# A nanobody against ribosome hibernation promoting factor

The surface we are looking at belongs to ribosome hibernation promoting factor from Gammaproteobacteria. Strands, helices and loops came together there in a hydrophobic patch, bordered by polar side chains and exposed backbone. A 126-residue nanobody covered it, mainly with its CDR2 and CDR3 loops.

Target sequence: MQIRINGQQNGQQLDVTESLKEYVSGKMAKLERHFEQINNVRIVLNVRKTNQTAEASLVLNGKEAYAKSQHDDMYAAIDLLVAKLDRQVIKHKEKLIKY

Starting nanobody: DVQLVESGGGLVQAGGSLRLSCAASGFTITDYVMYWGRQAPGKGREWVSGISIRLGFTAYASSVKGRFTISRDNAKNTLYLQMNNLKPEDTALYYCVKAKDRSDTNLHSIGPLDYWGQGTQVTVSS

Backbone model:
């Protein structure tokens, strides 16, 4: 799974630390347990004084999935984001399999 | 008391490398945005780089991006600036800077009330 992570603050680009990249990659890798054809993962993290925003898009077998989350702590915002994406991945897989 | 003690400056040839250190005391560097600033001879102070350990981000001035790396050792409460491919225009007094408040999250600029160290001189010969 290739993941592109972009950070922003007031419209300006931020670089993501290695620790944050590893955190995101570890959380996102769990989605492949449900669906191996996850492509074009793009994550945008917005830094503000309060209420950090994390959003992501990805492609599931040609269909786009999108989620957005907010939390005062960026790592918690990412946790919420991944949980939302995980539910969408599971729901997509169930539609392909379920009779 | 807040104290910021910079070290690691010196004379270096163009293309060379230096690693600056900033030993911090009176506060924990993980709690604040930290910066490197510099002041070249006859010029004003300039933001160089910022790091928020808590938020997981770094930022760099366009003139140094790709050449300089901000980092830290949390156990030593120490901030670093690795400077590679140094140029004569990098000649300056380099300062470690602490954001005034824990709530300050701006990585791209140093505030007027932020805390500055005494600086360490970097001189790059052509």
């Amino acid at each position: 799974m290739q993941i592109r992570i972009n950070g922003q603050q007031n419209g300006q680009q931020l670089d993501v630390t290695e620790s944050l990249k590893e955190y995101v990659s570890g959380k996102m890798a769990k989605l492949e347990r449900h669906f191996e054809q996850i492509n074009n993962v793009r994550i945008v993290l917005n830094v503000r004084k309060t209420n950090q925003t994390a959003e992501a898009s990805l492609v599931l077998n040609g269909k786009e999935a999108y989620a957005k989350s907010q939390h005062d702590d960026m790592y918690a915002a990412i946790d919420l984001l991944v949980a939302k994406l995980d539910r969408q991945v599971i729901k997509h897989k169930e539609k392909l399999i379920k009779y | 008391d807040v104290q910021l003690v910079e070290s690691g400056g010196g004379l270096v040839q163009a293309g060379g490398s230096l690693r600056l250190s900033c030993a911090a005391s009176g506060f924990t560097i993980t709690d604040y945005v930290m910066y490197w600033g510099r002041q070249a001879p006859g010029k004003g102070r300039e933001w160089v780089s910022g790091i928020s350990i808590r938020l997981g981000f770094t930022a760099y001035a366009s003139s140094v991006k790709g050449r300089f790396t901000i980092s830290r050792d949390n156990a030593k409460n120490t901030l670093y600036l690795q400077m590679n491919n140094l140029k004569p225009e990098d000649t300056a007094l380099y300062y470690c800077v602490k954001a005034k408040d824990r709530s300050d999250t701006n990585l791209h600029s140093i505030g007027p009330l932020d805390y500055w160290g005494q600086g360490t001189q970097v001189t790059v010969s052509s």

Nobody measured binding here; every structure and outcome was a computational prediction. Numbering runs sequentially along each chain and follows no antibody scheme.

The target's patch included L14, V16, L20, V47 and M74, with Q9, D15, T17, K49 and D73 around it. Each mutant was compared with the parent, meaning the best design up to that point, and every substitution was in the nanobody.

## T105W and N106Y

We began in CDR3, where T105 hydrogen-bonded to target Q9 through both backbone and side chain, and N106 only grazed it. Introducing T105W and N106Y was predicted to lower binding. The mutant could not be placed reliably. Two aromatic rings may have crowded this polar edge, though neither could be blamed individually.

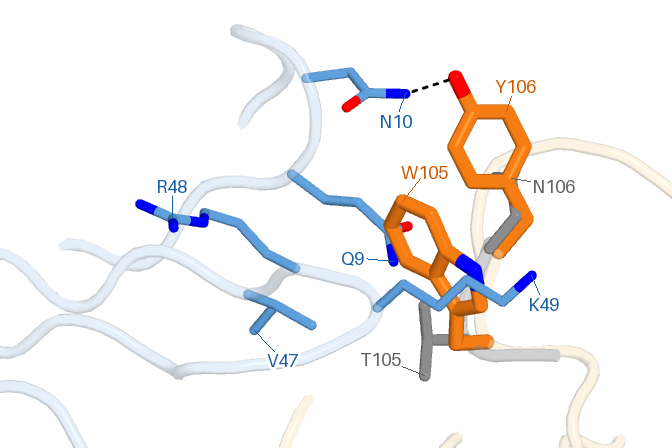
T105W and N106Y near target Q9, N10 and K49, with old side chains in gray, new ones in orange and target residues in blue. Each close-up shows one of several predicted models, with close polar atoms joined by dashes; only those that persist from model to model count as bonds in the text.

## G56V

In CDR2, G56 made two hydrogen bonds from its backbone to target T17. Adding G56V made modelled binding far weaker. No dependable complex emerged, and a branched side chain may have lacked room among the existing neighbors.

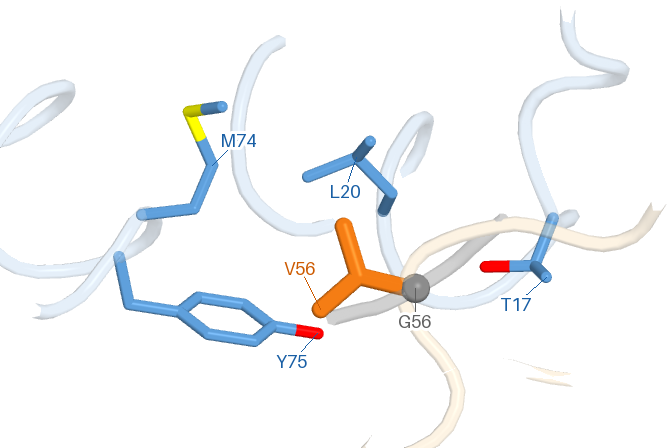
G56V beside target T17, L20, M74 and Y75.

## F57T

Next door, F57 lay against target G7, L14, V16, L20, L45, V47 and M74. As a result of F57T, predicted affinity fell sharply. The binding geometry was left uncertain, but a small, polar threonine presumably could not cover so much hydrophobic surface.

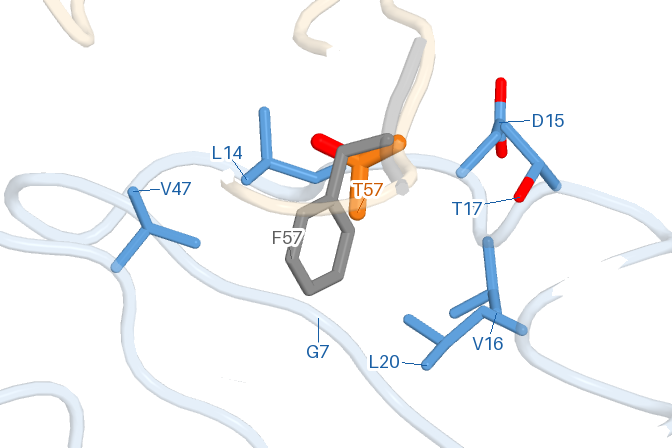
F57T, laid onto the parent's pose, among target L14, V16, L20 and V47.

## T105E

This mutant put glutamate in place of T105, with its two hydrogen bonds to target Q9. What T105E did, basically, was leave computed binding about where it was. The backbone bond survived and the side-chain bond went, suggesting that the latter was dispensable. The starting design remained the parent.

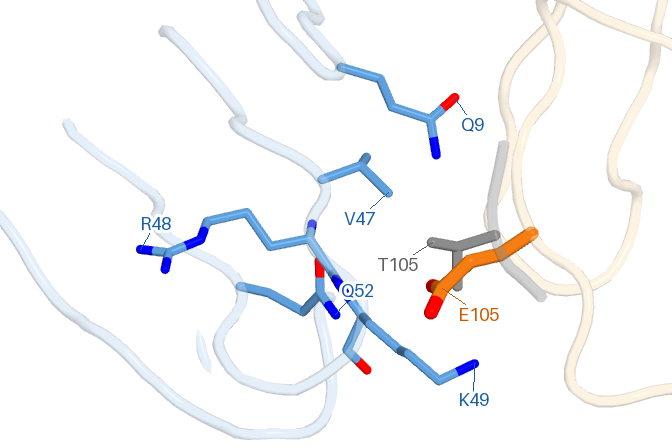
T105E near target Q9, R48 and K49.

## L55Q and T105S

In the parent, L55 rested against target Q52, while T105 held target Q9. L55Q and T105S were evaluated together, and the prediction was favorable.

Q55 made a backbone hydrogen bond to target T17, and S105 kept the backbone bond to Q9. Elsewhere, binder R54 gained a salt bridge to target D73 and packing against Y75, and binder S103 met target K49. The benefit may have come from both loops settling differently, though I cannot assign it to either substitution. Both were carried forward in the new parent.

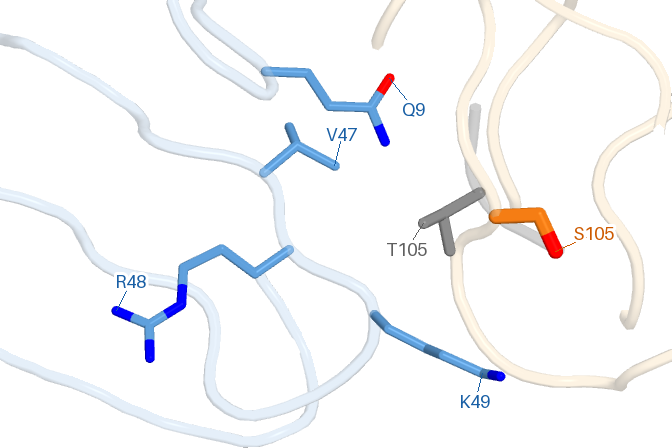
T105S near target Q9, V47 and K49.

## T58E

Binder T58 paired its backbone with that of target D15. Introducing T58E lowered predicted binding. The backbone bond held, but the glutamate now lay against the aspartate, and the two negative charges probably repelled. Binder R54 also lost target D73 and Y75, while binder Q55 traded its bond to T17 for other contacts.

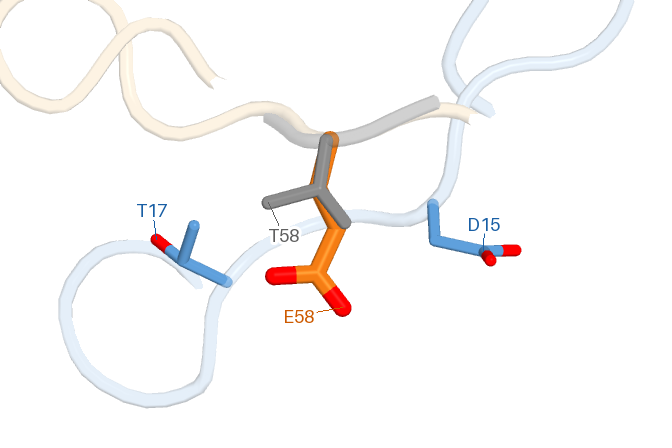
T58E beside target D15 and T17.

## F57L and T58E

Here the substitutions fell on F57, in the hydrophobic patch, and T58, alongside target D15. Adding F57L and T58E was expected to make binding far weaker. There was no trustworthy structure to inspect. Since the loss exceeded that from T58E alone, the smaller side chain at 57 seemed to carry its own cost in this parent.

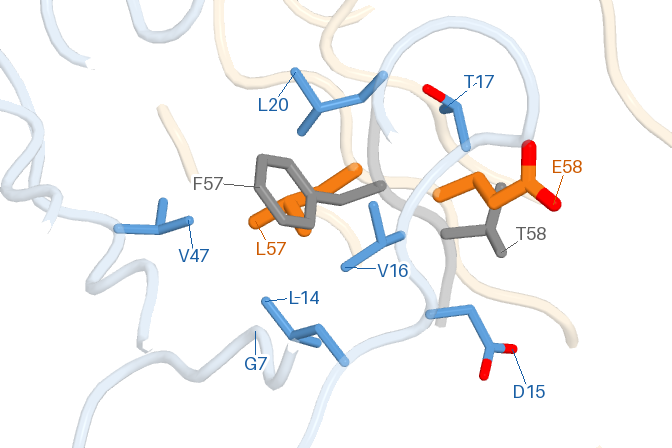
F57L and T58E near target L14, D15, V16 and V47.

## T58H and H108L

T58 bonded to the backbone of target D15, while H108 in CDR3 touched target Q12 and L14 and hydrogen-bonded to the backbone of Q13. As a result of T58H and H108L, computed affinity decreased.

H58 kept the backbone bond and pressed against D15, which lost its salt bridge to binder K65. L108 touched target Q9, Q12 and L14 but could not bond to Q13. Those polar losses may have outweighed new hydrogen bonds elsewhere, although the two substitutions were not separated.

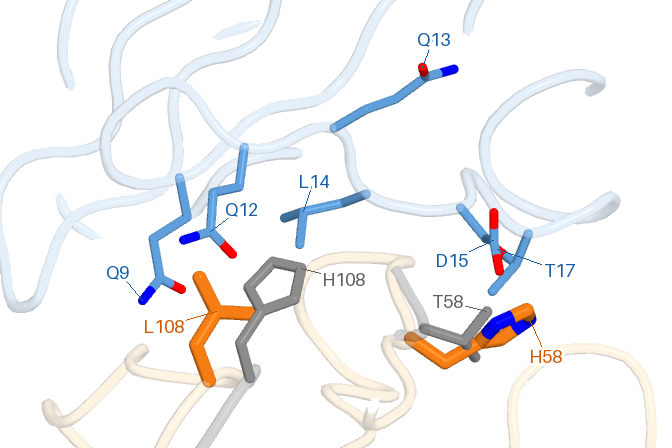
T58H and H108L with target Q12, Q13, L14 and D15.

## R54S and H108L

Binder R54 paired with target D73 and leaned on Y75, and H108 lay along target Q12 to L14. What R54S and H108L did was greatly reduce predicted binding. No convincing pose was found. Serine could not supply the salt bridge, nor leucine the hydrogen bond, so the binder plausibly lost its hold at two edges.

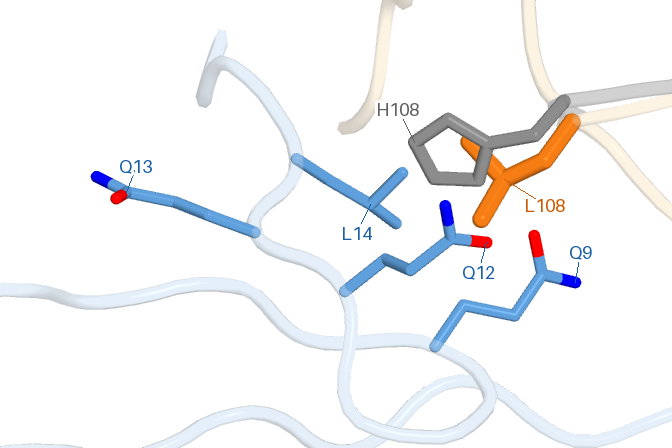
H108L, laid onto the parent's pose, near target Q12, Q13 and L14.

## F57L and D104N

Both F57 and the CDR3 residue D104 touched target V47, with F57 also spanning the rest of the patch. F57L and D104N were evaluated as a pair, and the prediction was strongly unfavorable. Without a reliable complex, contacts could not tell us how the cost was shared.

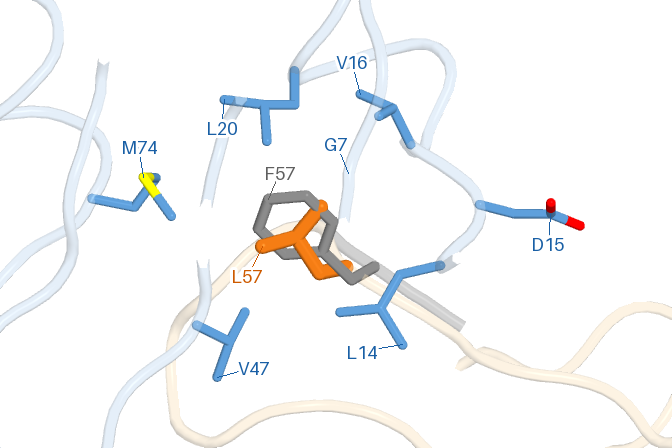
F57L among target L14, V16, L20, V47 and M74.

## T58E and H108Q

This mutant again replaced T58, beside target D15, and H108, bonded to target Q13. Introducing T58E and H108Q lowered modelled binding a great deal.

E58 brought like charges together as before, and binder R54 again lost its partners. Q108 still touched target Q12 and L14 but lacked the bond to Q13. That may be why this pair fared worse than T58E alone.

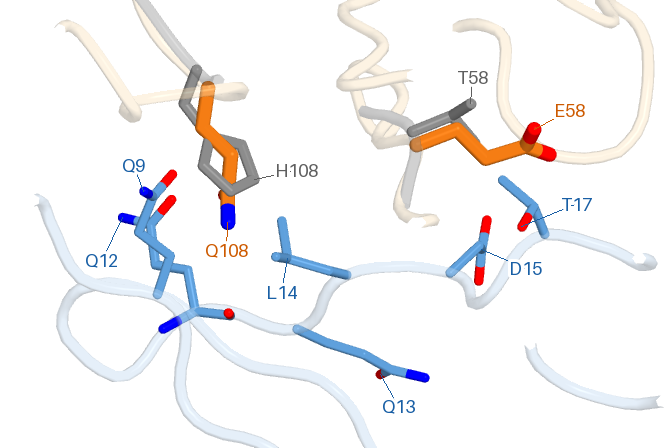
T58E and H108Q with target Q12, Q13, L14 and D15.

## G56V and T58E

G56 and T58 flanked F57, fastening the CDR2 backbone to target T17 and D15. Adding G56V and T58E made predicted binding much weaker. The mutant's position was unresolved, so crowding beside F57 and repulsion from D15 were only possible explanations.

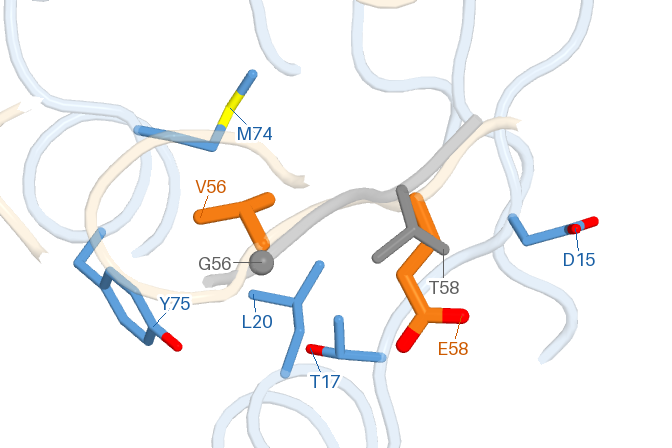
G56V and T58E near target D15, T17, L20 and Y75.

## G56V with Q55 and S105 in place

Valine alone now replaced G56, the partner of target T17, in the current parent. As a result of G56V, computed affinity dropped steeply.

V56 kept both hydrogen bonds and added packing against target L20 and Y75, so the contacts did not explain the drop. Perhaps valine and the neighboring F57 together made more bulk than the patch could comfortably accept.

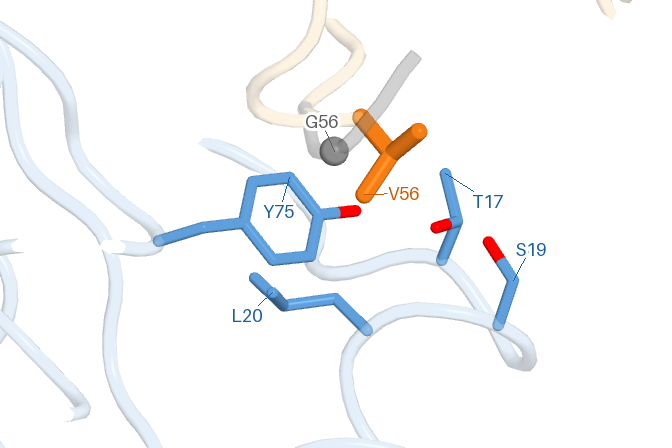
G56V beside target T17, S19, L20 and Y75.

## F57L and L107I

Binder F57 and L107 both touched target L14, and L107 also bonded through its backbone to target Q9. What F57L and L107I did was cut predicted binding severely. No pose could be trusted, but reshaping two side chains around L14 may have loosened the packing.

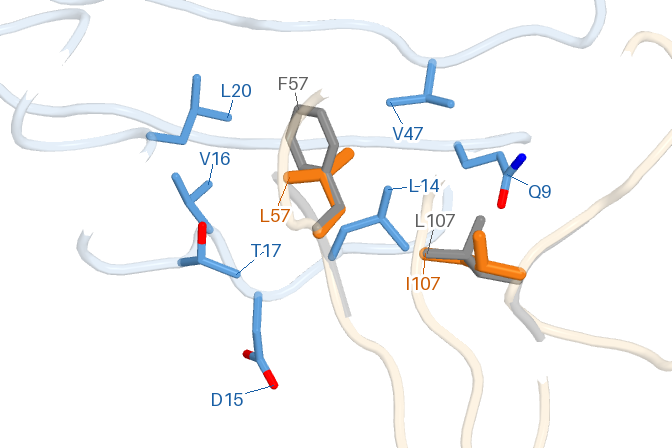
F57L and L107I, laid onto the parent's pose, near target Q9, L14, V16 and V47.

## F57L

Then came leucine alone in place of F57, whose ring reached from target L14 across to L20 and M74. F57L was evaluated, and the computed verdict was strongly unfavorable. Again the binder had no well-defined placement. Leucine probably left part of the patch unfilled, and this substitution could by itself account for the large losses in the earlier pairs containing it.

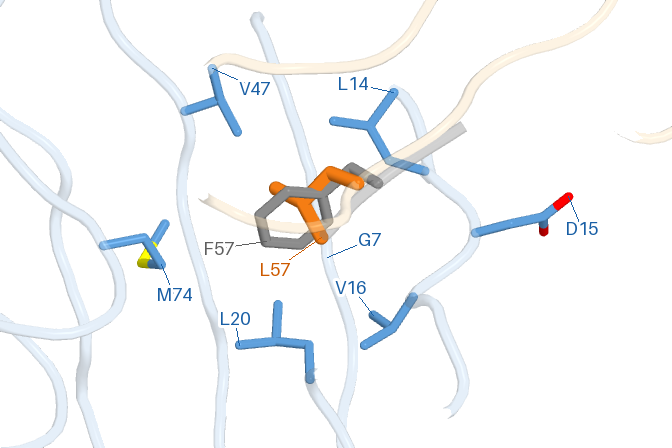
F57L facing target L14, V16, L20, V47 and M74.

## D101N and L107I

In CDR3, D101 formed a salt bridge with target K49, and L107 contacted target Q9 and L14. Introducing D101N and L107I was predicted to lower binding.

I107 preserved both contacts, whereas N101 had no lasting partner, and binder G56 lost one bond to target T17. The missing salt bridge was a likely cause, though no mutant isolated it.

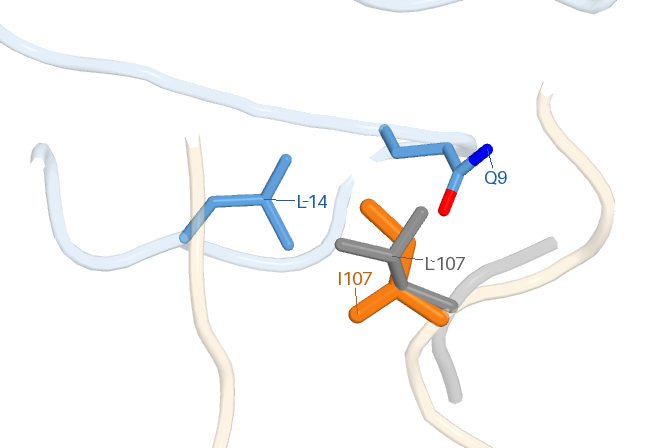
L107I beside target Q9 and L14.

## G56V and F57L

This mutant changed two neighbors: G56, bonded to target T17, and F57, spread across the hydrophobic patch. Adding G56V and F57L made predicted binding tighter.

V56 kept the backbone pairing with T17 and packed against target L20, V47 and M74. L57 covered target G7, Q8, L14, V16 and V47. Binder R54 added a backbone hydrogen bond to target Y75, and binder D104 paired its backbone with that of target K49. Meanwhile, binder K65 lost its salt bridge to D15, and binder H108 lost its bond to Q13.

Remember that each substitution alone had been very costly in this same parent. The likely explanation was that leucine made room for valine, while valine filled space the ring had vacated. Both were carried forward in the new parent.

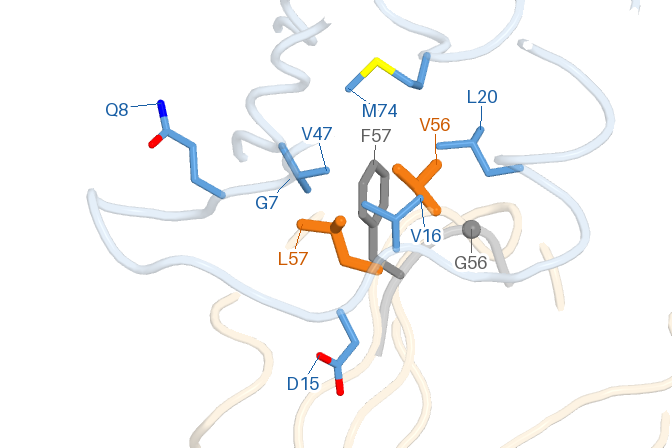
G56V and F57L among target G7, Q8, V16, L20, V47 and M74.

## D104N

Binder D104 now lay against target V47 and shared a backbone hydrogen bond with K49. As a result of D104N, modelled affinity decreased greatly.

N104 made no persistent contact with the target. Because asparagine is nearly the same size as aspartate, the negative charge may have been what held this loop near the positive K49. The parent kept D104.

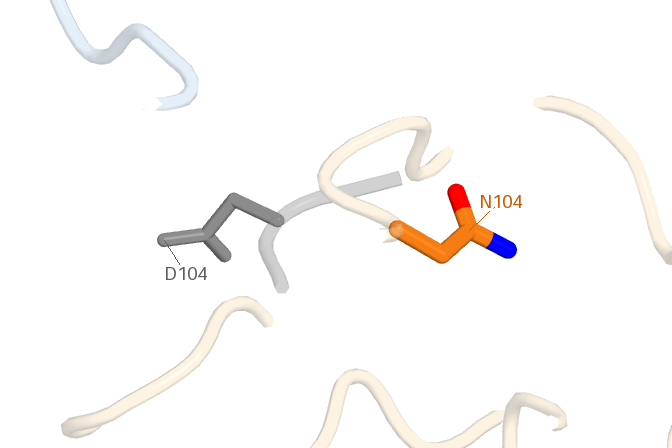
D104N, with the parent laid onto the new pose and no target residue close enough to draw.

## H108Q

In this parent, H108 touched only target L14. What H108Q did was boost predicted binding. Q108 retained that packing and added a hydrogen bond to target Q12.

Earlier, alongside T58E, the same substitution had sacrificed a bond to target Q13. Here that bond was already gone, so glutamine apparently had something to gain and little to lose. It was kept.

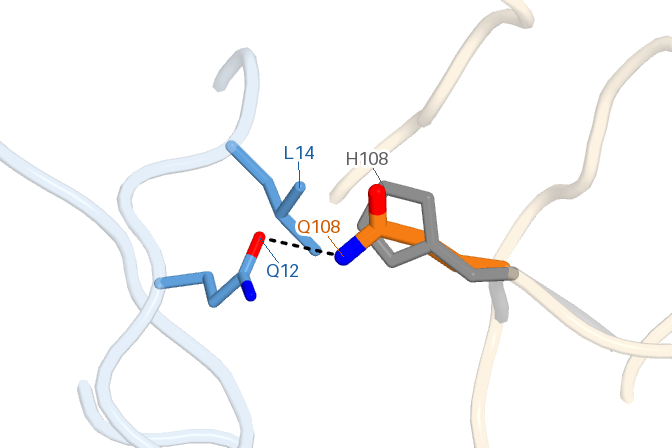
H108Q beside target Q12 and L14.

## L55Q, G56V, F57L, T105S and H108Q together

The best design overall carried these five substitutions. It was predicted to bind far better than the start, with a confidently modelled interface.

Final nanobody: DVQLVESGGGLVQAGGSLRLSCAASGFTITDYVMYWGRQAPGKGREWVSGISIRQVLTAYASSVKGRFTISRDNAKNTLYLQMNNLKPEDTALYYCVKAKDRSDSNLQSIGPLDYWGQGTQVTVSS

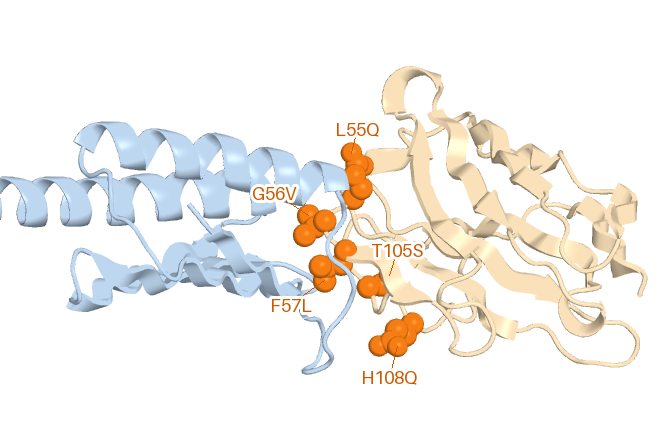
The whole final complex, with the target in pale blue, the binder in pale orange and side chains that differ from the start as orange spheres.

So what did this target want? At the center, the predictions favored hydrophobic side chains at binder positions 56 and 57, sized as a pair. Valine with leucine did best and glycine with phenylalanine served, while valine with phenylalanine, or glycine with leucine or threonine, fared far worse.

Around that center, they favored backbone hydrogen bonds from binder positions 55, 56 and 58 to target T17 and D15, and from 104, 105 and 107 to target Q9. Glutamine at 55 and serine at 105 were favored jointly. Position 108 suited a side chain able to hydrogen-bond, with glutamine preferred once the center had been repacked.

At the rim, the predictions favored complementary charges: binder R54 by target D73, K65 by target D15, and D101 and D104 near target K49, with the clearest evidence for D104. They argued against neutralizing that aspartate, placing an acid at 58, putting aromatics at both 105 and 106, or resizing either 56 or 57 without regard to its neighbor.